# Minibinder mutations against a bacterial carrier domain-containing protein

Target, a bacterial carrier domain-containing protein: MTGQPEVSESSGQQGLPPSRAEIDRRLKSILCDILGLDPDDVAGFDQDTGLFGHLPELDSMAVAGLLTEMEDRLDIMIDDDDVDGEMLETYGGLLAFAEAKMVEG

Starting binder: PPAEYYGGYFENEEEWREVLILLRKDQRELIGLKREGGYSDEEIERAIDELVKNYPEKVREKVKEVMRRVMAQV

In silico complex, binder last:
């Protein structure tokens, strides 16, 4: 009887962050949920897609909700000092930030 | 212009960052109240109404909208 029902088995996962593709999928889901964006539009986001200052739904106040959801759903900690307009400027920047935080963590 | 980019409602980045820090703190508190404190949706809404009083009046409706959007995911 192998432990398929026991999802706590983590062989090969110690010290390994989620793949960039997995982080990409999670981050897009967060964006859809917190900003109310159309999933089909968000699926097309790439590293050059403009966010803060370009995407109307992500205004200066929505940033707080986005970061809170990222902490909650990605299990990361975002320091207030980490946050600036540059990390939010493009989707690629946000994805790289999330990836770096998940590796730290 | 700074008001559109960093603040929407703010004169400069420092004002924006002060509100951002407070909003992130309050959102974490609200999540904890619901998940760990067992607060009902009505109790969360009352907590939101009280918390937004600590924000500049010009942003309170936006802050409530953001808080509600976050809490909808909890």

Every structure and binding outcome here is a prediction from a modelled interface, not a measurement.

## F10M

Problem: Binder loop residue F10 rests against target S60 and M61. What does methionine do in its place?

Solution: Predicted affinity is about the same, so the starting design remains the incumbent. M10 keeps target M61 but loses S60, while binder V19 gains contact with M61. The loss and gain may offset each other.

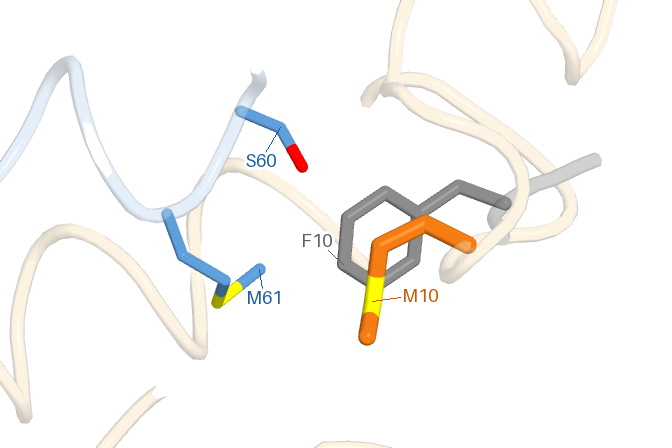
F10M beside target S60 and M61, with the old side chain gray, the new one orange and target residues blue. Dashes in these pictures mark polar contacts in a single prediction; a bond that most other predictions lack is treated as absent in the text.

## R24E

Problem: R24, in binder helix 1, forms salt bridges with target E71 and D80, hydrogen-bonds to the I78 backbone, and lies against A64, L67 and I78. How does glutamate compare?

Solution: Predicted affinity falls sharply, and the incumbent stays. The model finds no reliable bound arrangement. The reversed charge probably repels the two acidic residues that arginine paired with.

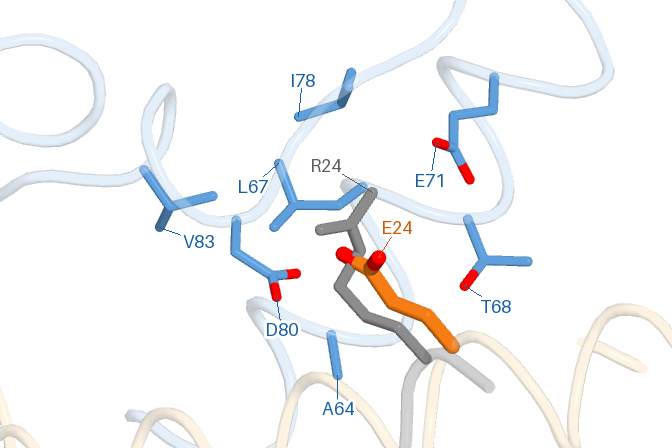
R24E with target residues including E71, I78 and D80.

## K62R

Problem: K62, in binder helix 3, forms a salt bridge with target D59 and touches M61. What follows from using arginine?

Solution: The mutation is predicted to strengthen binding greatly, and this candidate becomes the incumbent. R62 keeps both interactions, packs against D59 and hydrogen-bonds to the target E57 backbone. Binder V66 also gains contact with target A62. Arginine's broad guanidinium group may let it engage an acid and the nearby backbone together.

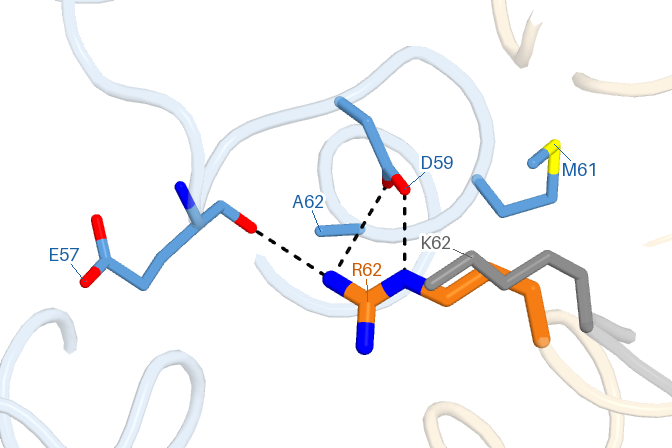
K62R with target E57, D59, M61 and A62.

## R62I

Problem: Binder R62 now engages target E57, D59 and M61. How does isoleucine fare there?

Solution: By the model, this candidate is far less likely to bind, so R62 is kept. No trustworthy complex emerges. A short, nonpolar side chain can supply neither the salt bridge nor the hydrogen bond, which likely explains the result.

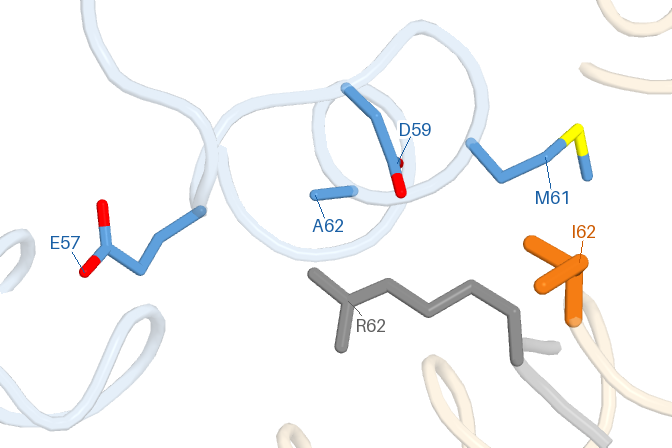
R62I with target E57, D59, M61 and A62.

## Q73K

Problem: Q73, in binder helix 3, lies against target D33 and E69. What is the effect of lysine?

Solution: The mutation is computed to be unfavorable and is dropped. K73 forms a salt bridge with D33 but loses E69. The new charge pair may not repay the lost contact and the cost of shedding water.

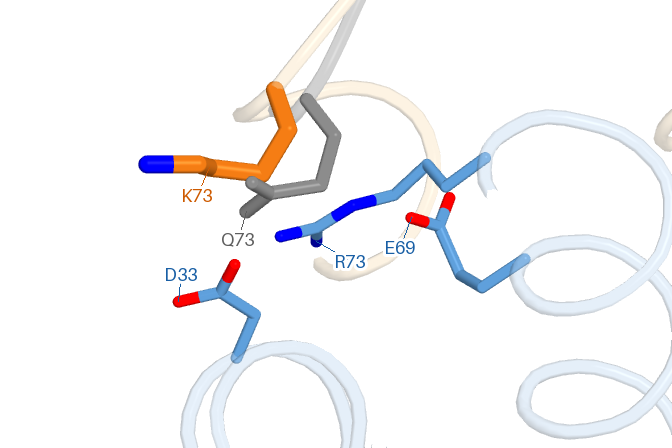
Q73K with target D33, E69 and R73.

## I21N

Problem: I21, in binder helix 1, touches target D80. How does asparagine compare?

Solution: Predicted affinity rises, making K62R + I21N the incumbent. N21 stays against D80 and adds a hydrogen bond to it. A polar amide probably suits this carboxylate better than a hydrocarbon does, even though binder Y6 loses a hydrogen bond to the target S60 backbone and binder L20 loses contact with target V83.

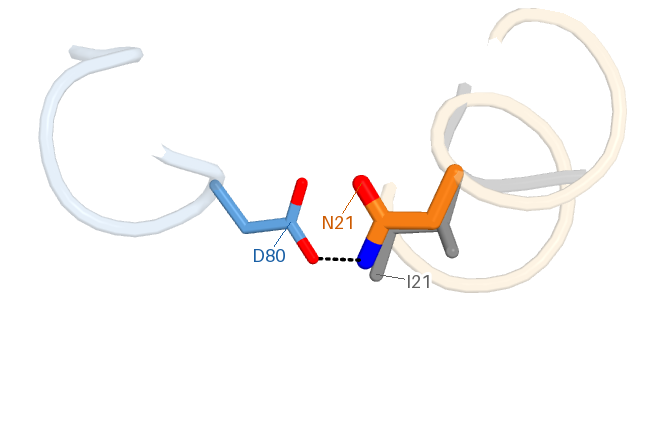
I21N beside target D80.

## E4A

Problem: Binder loop residue E4 only grazes target F52. What happens with alanine?

Solution: Predicted binding holds level, and the incumbent stands. A4 has no persistent target contact, suggesting that the glutamate contributes little.

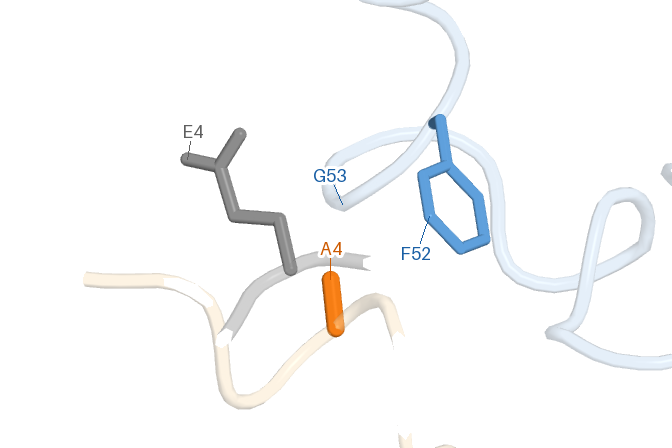
E4A with target F52 and G53.

## V66Y

Problem: V66, in binder helix 3, sits against target M61 and A62. What does tyrosine do here?

Solution: It is predicted to weaken binding greatly, so valine stays. Y66 keeps M61 and hydrogen-bonds to the target G65 backbone, but loses A62. Binder W16 and L23 gain contact with target F52 and M61, respectively. However, binder F10 loses M61, and binder Q27 loses its hydrogen bond to the target A64 backbone and its packing against T68. The ring seems too bulky to fit without shifting the interface.

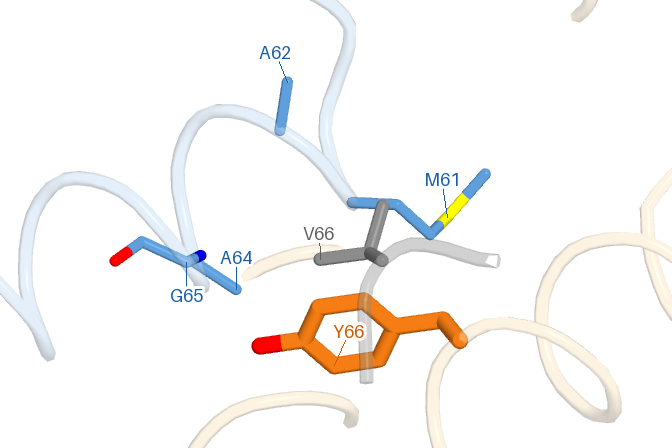
V66Y with target M61, A62, A64 and G65.

## Y9R

Problem: Binder loop residue Y9 lightly brushes target D59, S60 and M61. How does arginine fare?

Solution: Computed affinity hardly moves, and Y9 remains. R9 forms a salt bridge with D59, which may add little because binder R62 already pairs with that acid.

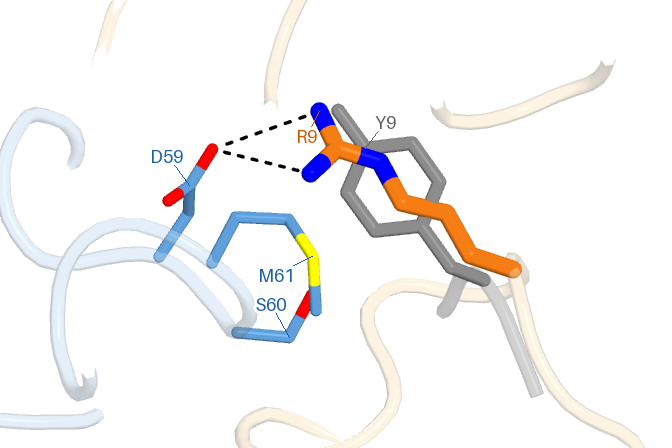
Y9R with target D59, S60 and M61.

## E4S

Problem: Binder E4 makes only glancing contact with target F52 from its loop. What follows from serine?

Solution: The candidate is about as likely to bind as the incumbent, by the model, and is not adopted. Like alanine, serine makes no lasting target contact, so this position appears peripheral.

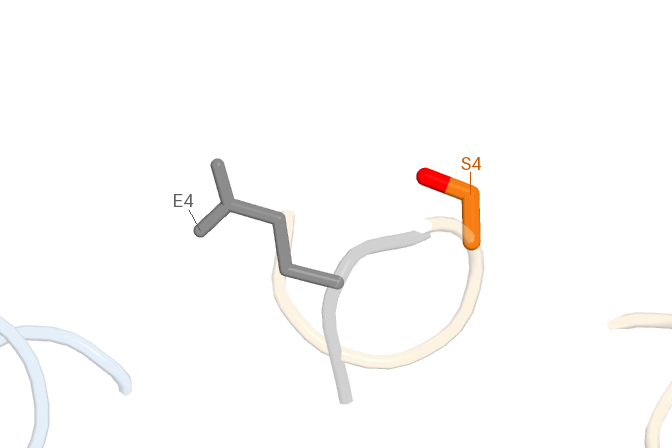
E4S with the old binder laid onto the new pose and no target residue close enough to draw.

## V66I

Problem: Binder V66 meets target M61 and A62 from helix 3. What is the effect of isoleucine?

Solution: The mutation is computed to be neutral, leaving the incumbent in place. I66 keeps both contacts, and binder V70 gains one with target E69. The site apparently has room for one more carbon, though not for tyrosine's ring.

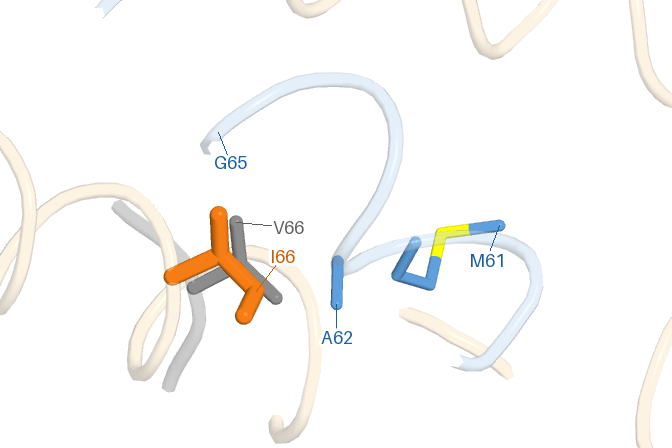
V66I with target M61, A62 and G65.

## R24Y

Problem: In the incumbent's helix 1, R24 pairs with target E71 and D80, touches A64 and L67, and hydrogen-bonds to the I78 backbone. How does tyrosine compare?

Solution: Predicted affinity drops steeply, and R24 is retained. Y24 keeps the backbone bond and lies against target L67, T68, E71 and I78, but both salt bridges vanish. Binder Q27 and R62 lose their hydrogen bonds to the target backbone, and binder V59 loses target M61. Aromatic packing seems a poor substitute for positive charge here.

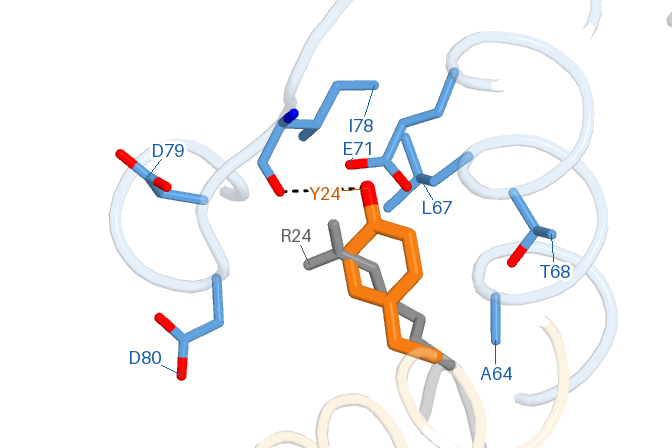
R24Y with target residues including L67, T68, E71, I78 and D80.

## Y5F

Problem: Binder loop residue Y5 touches target F52 and G85 and hydrogen-bonds to the G85 backbone. What happens with phenylalanine?

Solution: Predicted binding is essentially unchanged, so Y5 stays. F5 touches both residues without the hydrogen bond, suggesting that the hydroxyl adds little.

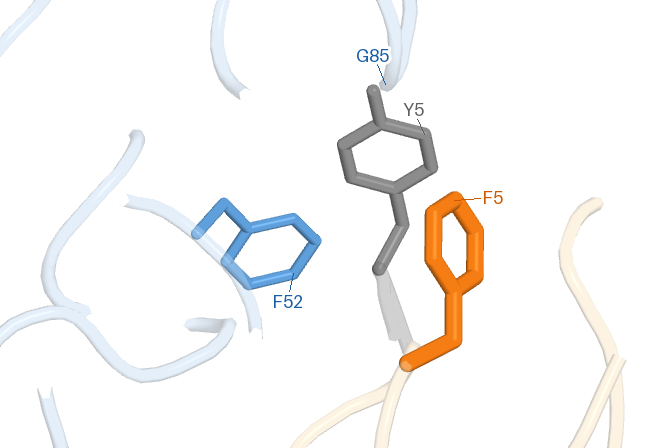
Y5F with target F52 and G85, the old binder laid onto the new pose.

## R24K

Problem: Binder R24 bridges target E71 and D80 from helix 1, while contacting A64, L67 and the I78 backbone. What does lysine do there?

Solution: Lysine is predicted to weaken binding, though less than glutamate or tyrosine, and the incumbent holds. K24 keeps these contacts except for the E71 salt bridge. Its single amino group probably cannot span both acids as arginine does.

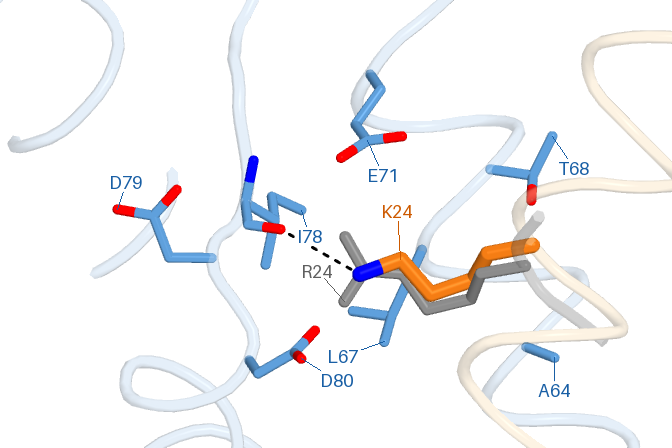
R24K with target residues including A64, L67, E71, I78 and D80.

## V63A

Problem: The binder's V63, in helix 3, rests against target M61. How does alanine fare?

Solution: The mutation is computed to be favorable and joins K62R + I21N in the incumbent. A63 only skims M61, so the contacts do not explain the gain. A smaller side chain might let its neighbors settle more comfortably.

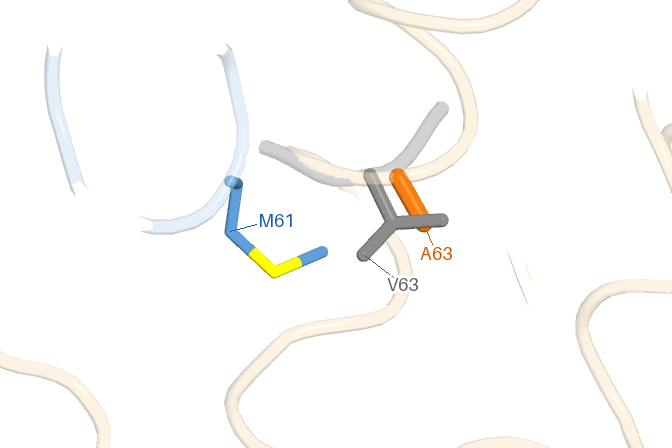
Binder V63A beside target M61.

## R17K

Problem: R17, in binder helix 1, hydrogen-bonds to the target V83 backbone. What follows from lysine?

Solution: Predicted affinity stays about level, and R17 is kept. K17 preserves the bond and also packs against V83, so either side chain appears able to serve as the donor.

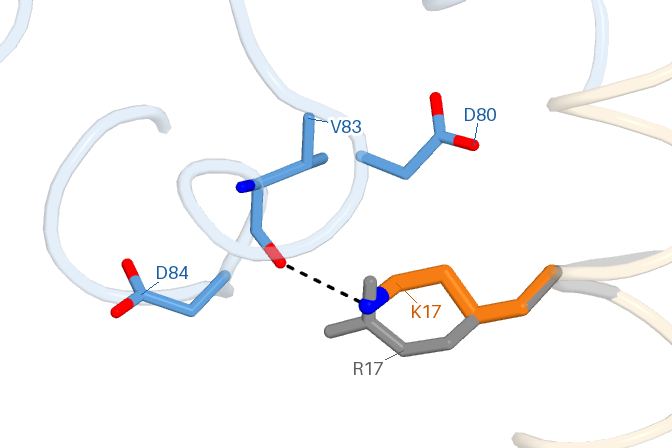
R17K with target D80, V83 and D84.

## K62R + I21N + V63A

The best design overall carries these three mutations and is predicted to bind far more strongly than the start.

Final binder: PPAEYYGGYFENEEEWREVLNLLRKDQRELIGLKREGGYSDEEIERAIDELVKNYPEKVRERAKEVMRRVMAQV

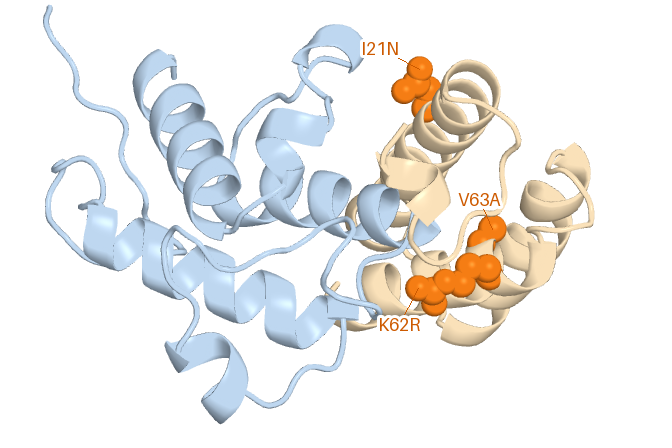
The final complex, with the target pale blue, the binder pale orange and the side chains of K62R + I21N + V63A as orange spheres.

## What this target wants from a binder

The predictions favor arginine at binder positions 24 and 62, with lysine a weaker choice at both. R24 spans target E71 and D80, while R62 pairs with D59 and lies against M61. The hydrogen bond from R62 to target E57 is absent from the final model, so it may not be the source of arginine's advantage.

In the final model, binder F10, V19, V59 and V66 also gather around target M61, while binder W16, L20 and L23 cover target V63 and A64. Near M61, the predictions favor compact side chains on helix 3: alanine at binder position 63, and valine or isoleucine at 66. Facing the target's acids, they favor neutral amides at two binder positions: asparagine over isoleucine at 21, and glutamine over lysine at 73.

Binder positions 4, 5, 9, 10 and 17 tolerate the substitutions tried. The predictions argue against removing the positive charge at 24 or 62, placing a bulky ring at 66, or assuming that every added salt bridge strengthens binding.